A nanobody against a VRR-NUC domain protein

The surface this nanobody covers is made mostly of helices and neighboring strands, with charged side chains lying among aromatic and small nonpolar ones. It belongs to a VRR-NUC domain-containing protein from the Terrabacteria group.

The target sequence, possibly one domain of the protein: MTLLEKEIEAMLRRHVHAMGGLFYKFVSPGNNGVPDRIAVLPGGRIWFIELKSDTGTPAALQEWQVEQLRKRGANAVFIQGKQEAIDWCVAHGIEWDQVKKAREEEGGDAR

The starting nanobody: QVQLVESGGGSVQAGGSLRLSCAASGTTFLILTMGWFRQAPGKEREGVAALFTDNGKTYYADSVKGRFTVSLDNAKNTVYLQMNSLKPEDTALYYCAASKRFIIRFRDEEKYDYWGQGTQVTVSA

Here is the predicted structure of the unmutated complex.
Amino acid sequence: MTLLEKEIEAMLRRHVHAMGGLFYKFVSPGNNGVPDRIAVLPGGRIWFIELKSDTGTPAALQEWQVEQLRKRGANAVFIQGKQEAIDWCVAHGIEWDQVKKAREEEGGDAR
Amino acid sequence: QVQLVESGGGSVQAGGSLRLSCAASGTTFLILTMGWFRQAPGKEREGVAALFTDNGKTYYADSVKGRFTVSLDNAKNTVYLQMNSLKPEDTALYYCAASKRFIIRFRDEEKYDYWGQGTQVTVSA
């Protein structure tokens, strides 16, 4: 099943809120391709996030903006689809049951 | 845009230790996951360990857990694989890999954007 971008956003927002963070839409008028979401995690860690649905295609300008942020040491990520959103969530917070089970089935375990 | 060069392979007797290095160069600030894979003769390549570059979180295959340690030296843009208590079944060509994405299922080879050429590890009985 292909998720709409708004469904992926809702999943991310719930995760960020569950760990005590803030999740905002972000707009920078006049600056095309800038990531359209910001997550603020505990400890003051800020992530710029460009979301796409499972079928969305990254635009070159959007990829370039993420690269520019990363080049300057900012946390920025391009997330396309449900699995990439789950991966980002697990990397920075609460493990989802289905992700935990999949890792156990592959024989790998997070340390 | 990213180049990975592995080193530190060699021959060792069972029970011994080796430390593999993977030096990254180029646009290394784009890398979010570093992984180690290995391929024994006649077998499919398998994921060994992975590390996230932003927080140091690590993952290991069950077969190496407790014996291998992956670590990152940000100053040198180098990832290490410390291999202790080596066994003959650890004999393989070891590859370093990197991704611009977070990869929780570290065995998913198709999600890694950059690959080294590999370094041979041989463990004799």

All structures and binding effects here come from computation, and none has been measured at the bench. Numbering runs sequentially along each chain, without an antibody scheme. Mutated residues are always the binder's, and the residues they touch are the target's. Each trial is compared with the working design, the best one so far.

1. What does Phe29→Leu do in CDR1, where the ring rests against Arg70 and Lys71 and the backbone hydrogen-bonds to Arg70? Computed binding goes down sharply, and no reliable pose emerges. A flat aromatic ring probably suits these long, positively charged side chains better than a branched aliphatic group does.

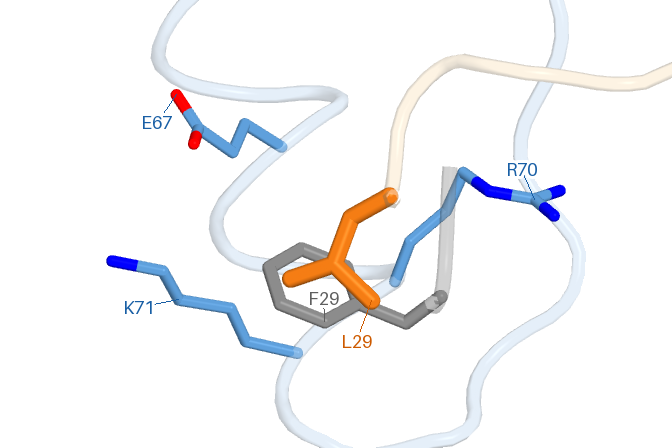
Phe29→Leu near target Glu67, Arg70 and Lys71, with the old side chain gray, the new one orange and target residues blue. These views use one predicted model apiece and draw its polar contacts as dashes; the text counts only contacts that most of the models share.

2. How does Phe29→Ile + Tyr59→Phe fare, given that Phe29 lies on Arg70 and Lys71 while Tyr59 has no steady contact? It underperforms in silico, with no dependable placement. Losing the ring at 29 may again matter, though the hydroxyl removed at 59 could contribute.

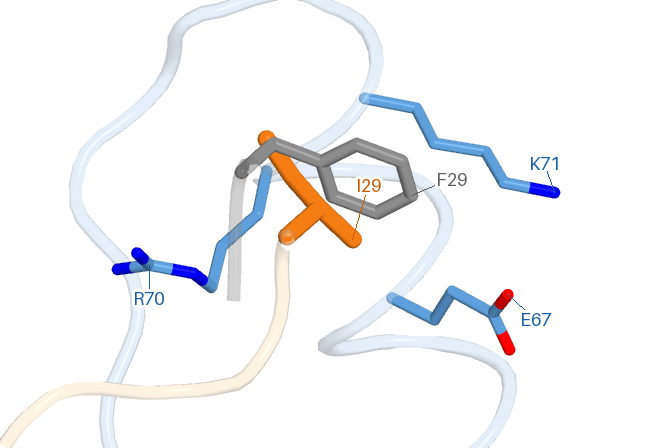
Phe29→Ile beside target Glu67, Arg70 and Lys71.

3. What comes of Phe106→Tyr, at a CDR3 position with no lasting target contact? The predicted effect is positive, and Tyr106 joins the working design. It makes no steady contact either, but the pose shifts and binder Arg105 now packs against Gln83. The benefit is presumably indirect.

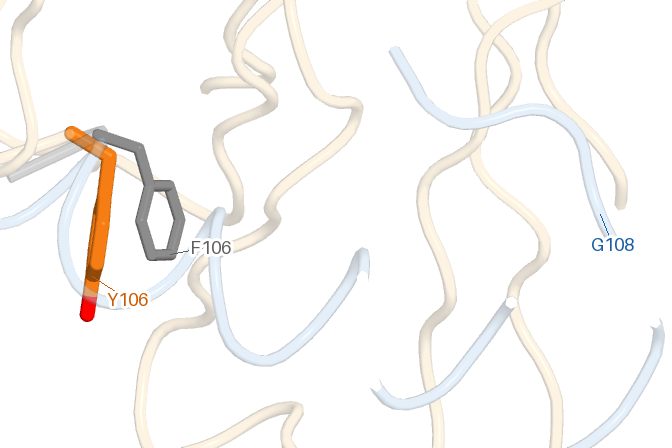
Phe106→Tyr, with target Gly108 drawn.

4. What happens with Ile31→Pro + Phe52→Tyr, when the Ile31 backbone hydrogen-bonds to Arg70 and Phe52 sits against Ala91? The pair ranks far worse, and its pose is uncertain. Proline may distort CDR1, or the added hydroxyl may fit poorly near Ala91; the two cannot be separated.

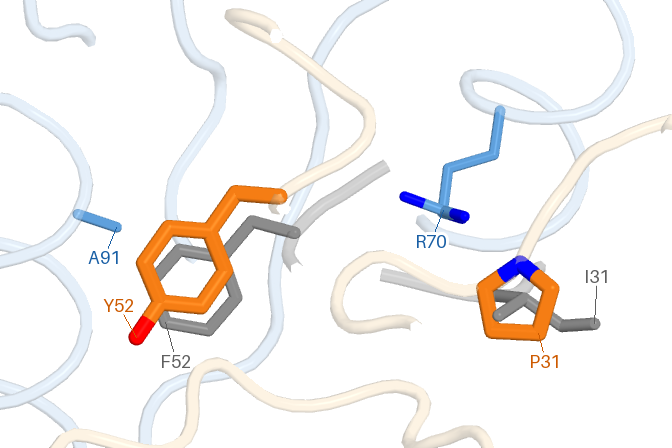
Ile31→Pro and Phe52→Tyr with target Arg70 and Ala91.

5. Leu32 touches Arg70 and Val77, while Asp54 in CDR2 forms a salt bridge with Arg45, packs on Trp47 and hydrogen-bonds to His92. What does Leu32→Ile + Asp54→Glu bring? Computed binding goes up, and both mutations are kept. All those contacts persist, and Glu54 also packs against His92. Its extra methylene plausibly adds reach without sacrificing charge, although Ile32 may share the credit.

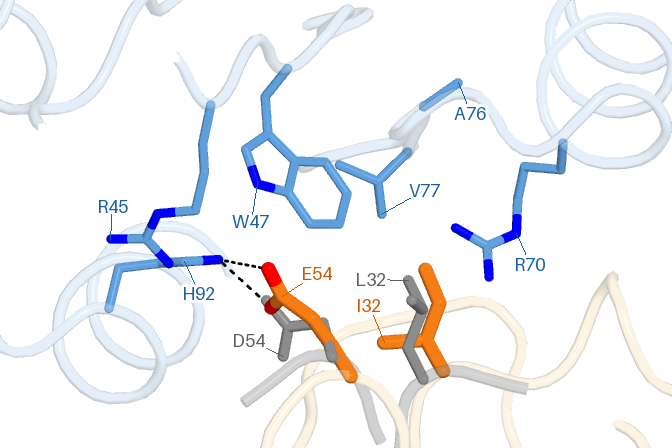
Leu32→Ile and Asp54→Glu among target Arg45, Trp47, Arg70, Ala76, Val77 and His92.

6. In CDR3, Arg101 lies on Phe78, hydrogen-bonds to Gln80 and pairs with Glu84, and Phe102 contacts Trp47, Val77, Asp87, Trp88, Ala91 and His92. How does Arg101→Asn + Phe102→Val compare? It ranks worse. Asn101 only grazes the surface, and Val102 retains just Asp87 and Trp88. Binder Glu54 also loses its packing on His92, and binder Ile104 its backbone hydrogen bond to Asp87. The shorter side chains likely give up both a charge pair and nonpolar cover.

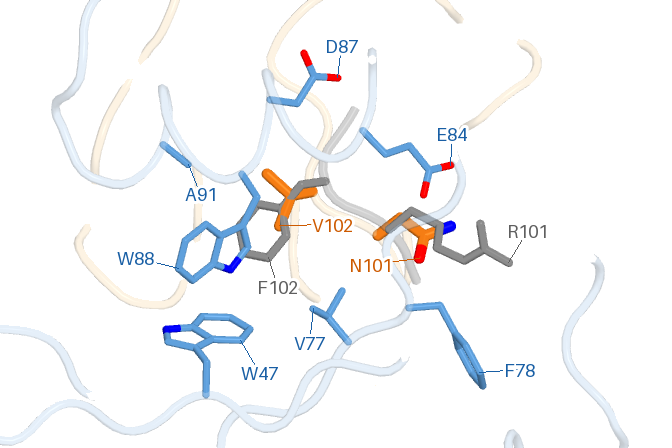
Arg101→Asn and Phe102→Val with target Trp47, Val77, Phe78, Glu84, Asp87, Trp88 and Ala91.

7. What follows from Ile104→Arg + Tyr106→Phe, where Ile104 touches Asp87 and Val90, its backbone bonded to Asp87, and Tyr106 has no steady partner? This pair outperforms in silico and is carried forward, undoing the mutation of trial 3. Arg104 keeps the old contacts and adds a salt bridge to Asp87, while Phe106 remains without a partner. The bridge is the likeliest gain, apparently outweighing binder Asp108 coming near the like-charged Asp87 and binder Tyr59 losing its packing on Val90.

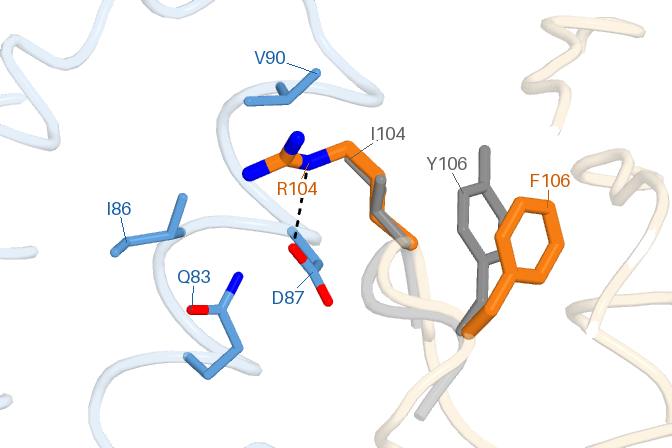
Ile104→Arg and Tyr106→Phe, with target Gln83, Ile86, Asp87 and Val90.

8. Arg105 packs against and hydrogen-bonds to Gln83, and Lys111 forms a salt bridge with Glu84. What is the effect of Arg105→Ser + Lys111→Leu? The predicted effect is strongly negative. Ser105 merely brushes Asp87, Leu111 hardly reaches Glu84, and binder Arg101 slips off Phe78. Binder Tyr59 regains Val90 and binder Asp108 moves away from Asp87, but that seems little recompense for removing two positive charges facing an acidic helix.

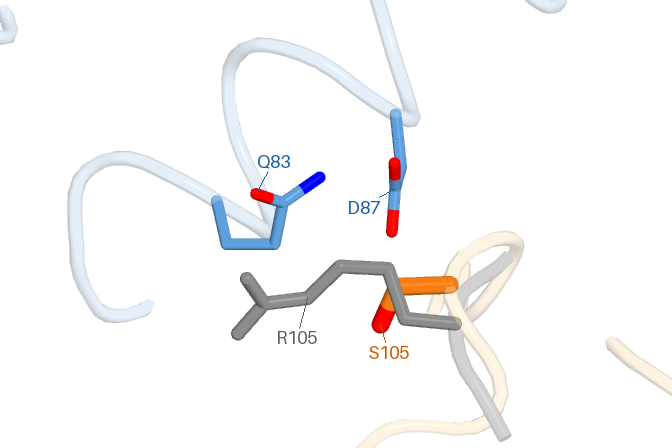
Arg105→Ser near target Gln83 and Asp87.

9. Where does Leu30→Thr + Tyr59→Arg lead, with Leu30 resting on Glu67 and Tyr59 just skimming Val90? It ranks far worse and yields no trustworthy pose. Threonine may be too short to cover Glu67, or arginine may be unsuited to the nonpolar Val90.

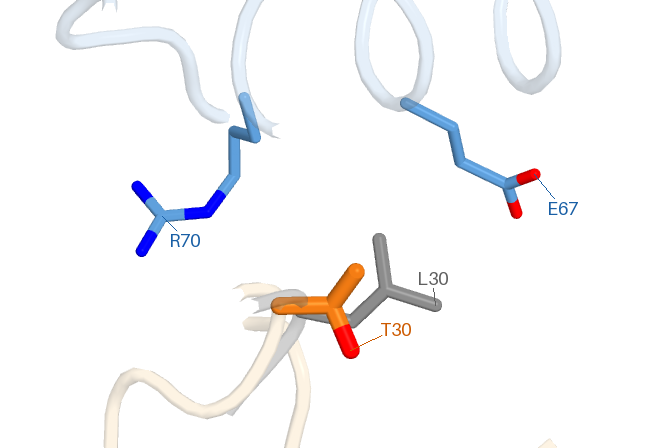
Leu30→Thr, overlaid on the earlier design's pose, with target Glu67 and Arg70.

10. And Ile103→Pro, at a residue that packs against Glu84? Computed binding drops steeply, with no convincing placement. Proline restricts the backbone, so it may bend CDR3 in the middle of a run of contacting residues, from 101 to 105.

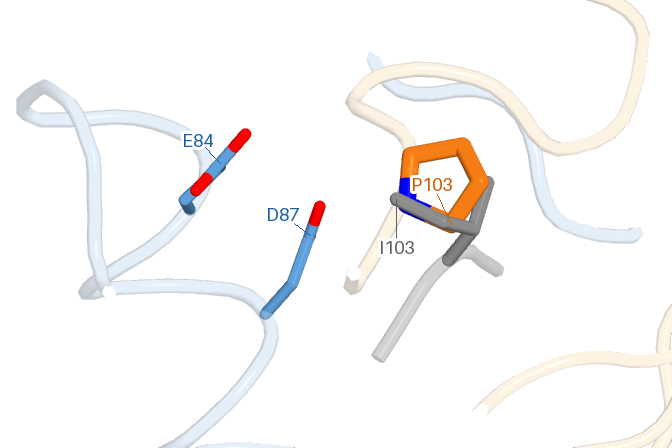
Ile103→Pro beside target Glu84 and Asp87.

11. What does Phe29→Ser + Arg104→Leu change, given Phe29's contacts with Arg70 and Lys71 and Arg104's with Asp87 and Val90? It underperforms badly in silico. Both new residues keep their neighbors and backbone hydrogen bonds, but the salt bridge to Asp87 disappears, as do binder Lys111's bridge to Glu84 and binder Lys57's packing on Ala91. Binder Lys100 gains a bridge to Glu63, and binder Ile31 a backbone bond to Arg70. The lost charge pairs and the missing ring probably count for more.

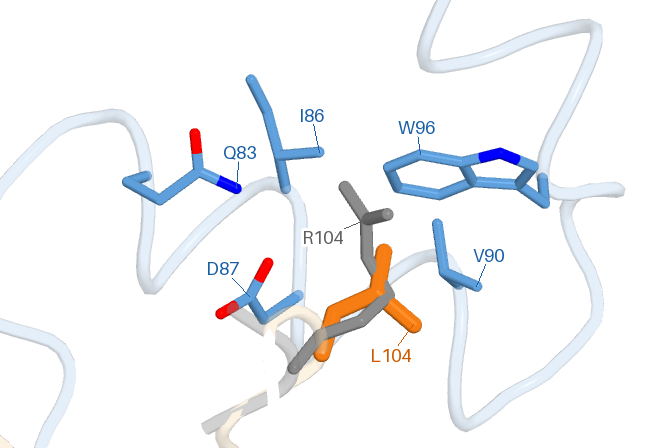
Arg104→Leu with target Gln83, Ile86, Asp87, Val90 and Trp96.

12. Leu30 leans on Glu67, and Glu54 engages Arg45, Trp47 and His92. How does Leu30→Ile + Glu54→Thr turn out? The predicted effect is negative and large, and the pose is unresolved. Threonine cannot form the salt bridge to Arg45 that both aspartate and glutamate make, a plausible cause, though the altered branching at 30 may also hurt.

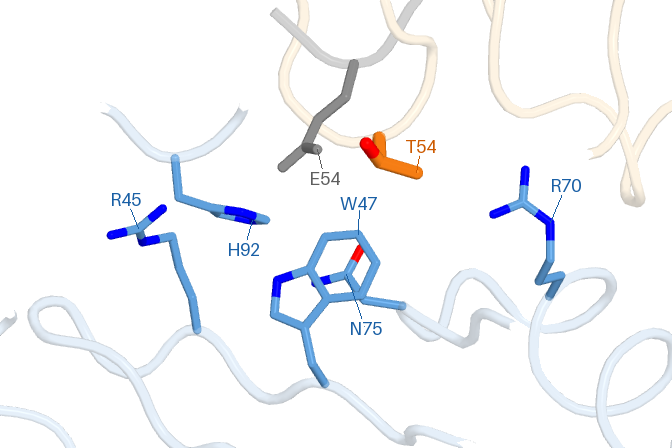
Glu54→Thr among target Arg45, Trp47, Arg70, Asn75 and His92.

13. What about Ile31→Pro + Phe52→Glu, now that Ile31 only grazes Arg70 and Phe52 still rests on Ala91? The variant ranks much worse, without a credible pose. Proline is again a suspect, and so is a charge placed against the methyl group of Ala91.

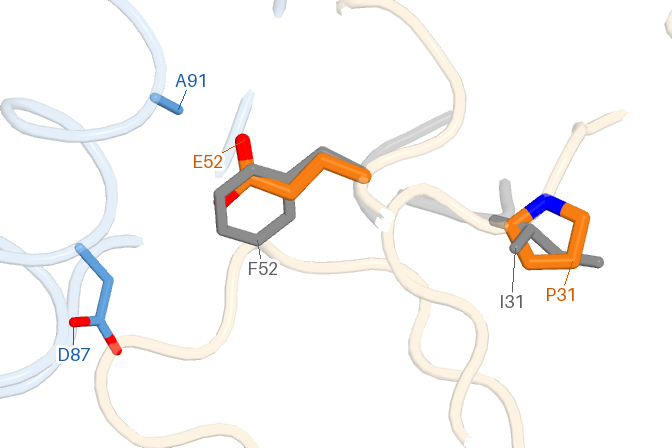
Ile31→Pro and Phe52→Glu, overlaid on the earlier design's pose, with target Asp87 and Ala91.

14. How does the design respond to Arg101→Leu + Arg105→Gln, when Arg101 meets Phe78 and Glu84 and Arg105 meets Gln83? Computed binding goes far down, and no placement is reliable. Neither replacement has arginine's reach or charge, echoing the losses in trials 6 and 8.

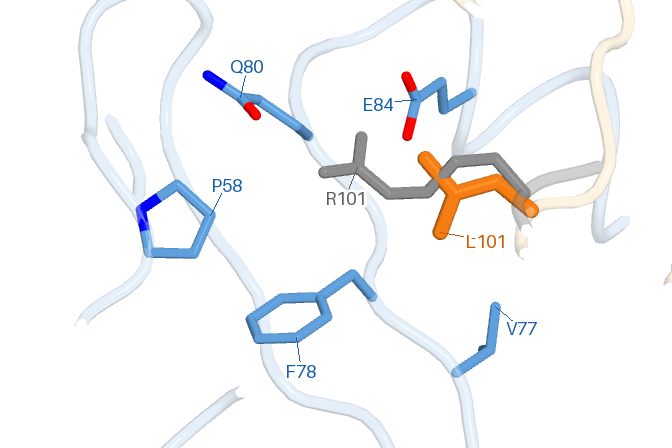
Arg101→Leu, overlaid on the earlier design's pose, with target Pro58, Val77, Phe78, Gln80 and Glu84.

15. Phe52 covers Ala91, and Phe102 lies amid Trp47, Val77, Trp88 and their neighbors. What results from Phe52→Asn + Phe102→Gln? The pair underperforms by a wide margin in silico and finds no clear pose. Polar amides are probably poor substitutes for rings on this largely nonpolar patch.

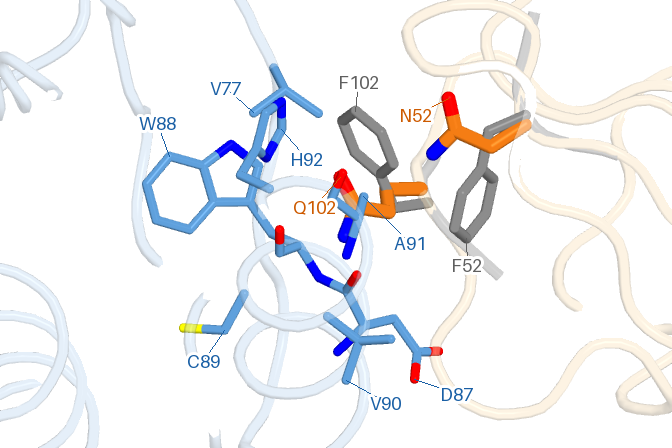
Phe52→Asn and Phe102→Gln, overlaid on the earlier design's pose, with target Val77, Asp87, Trp88, Cys89, Val90, Ala91 and His92.

16. What does Asn55→Phe + Phe102→His do, with Asn55 hydrogen-bonded to the Ala91 backbone and Phe102 in that same patch? The predicted effect is negative. Phe55 trades the hydrogen bond for packing on His92. His102 keeps Trp47, Asp87, Trp88 and His92 but loses Val77 and Ala91, and binder Lys57 stops packing on Ala91. The smaller, more polar ring seems to fill the site only partly, though the lost bond may matter too.

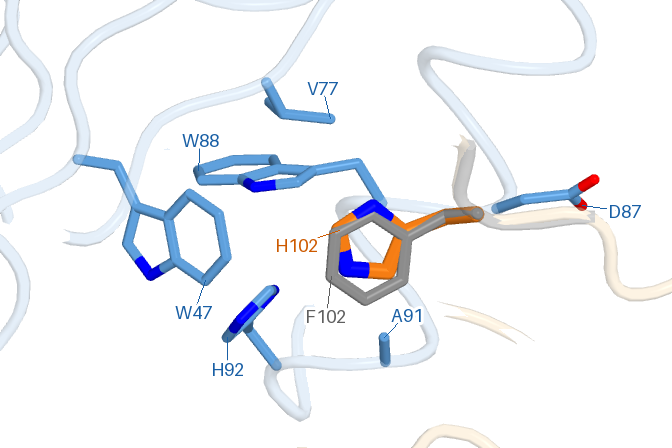
Phe102→His with target Trp47, Val77, Asp87, Trp88, Ala91 and His92.

17. Ile31 makes slight contact with Arg70, and Phe102 spans the patch around Trp47 and Trp88. How does Ile31→Asn + Phe102→Leu rank? It ranks far worse, with no dependable pose. Leucine is nonpolar but lacks a flat face for the tryptophans, which may explain the result, although Asn31 could be responsible as well.

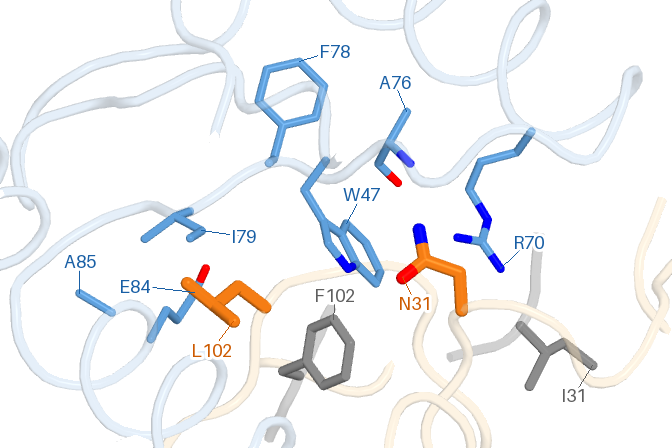
Ile31→Asn and Phe102→Leu, overlaid on the earlier design's pose, with target Trp47, Arg70, Ala76, Phe78, Ile79, Glu84 and Ala85.

The best design overall is the one from trial 7, which differs from the start by Leu32→Ile + Asp54→Glu + Ile104→Arg. It ranks far better than the starting nanobody, and its predicted interface is moderately confident.

Its sequence: QVQLVESGGGSVQAGGSLRLSCAASGTTFLIITMGWFRQAPGKEREGVAALFTENGKTYYADSVKGRFTVSLDNAKNTVYLQMNSLKPEDTALYYCAASKRFIRRFRDEEKYDYWGQGTQVTVSA

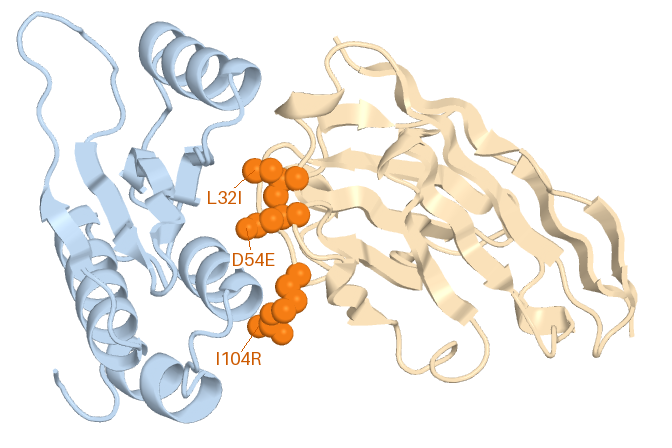
The final complex, with the target pale blue, the binder pale orange and side chains that differ from the start as orange spheres.

What, then, does this target want? The predictions favor phenylalanine at binder position 102, against target Trp47, Val77 and Trp88, with further phenylalanines at 29 over Arg70 and Lys71 and at 52 over Ala91. They favor long, positive side chains at binder positions 101, 104, 105 and 111, facing the target's Gln83, Glu84 and Asp87, and an acid at 54, preferably glutamate, facing Arg45 and His92. Binder Leu30, Ile32 and Ile103 supply packing, while Asn55 and Lys57 hydrogen-bond to the target's backbone.

The predictions disfavor replacing those rings, neutralizing those charges and putting proline at 31 or 103. Only the preferences at 29 and 103 are backed by single mutations; the others are inferred from contacts and paired changes.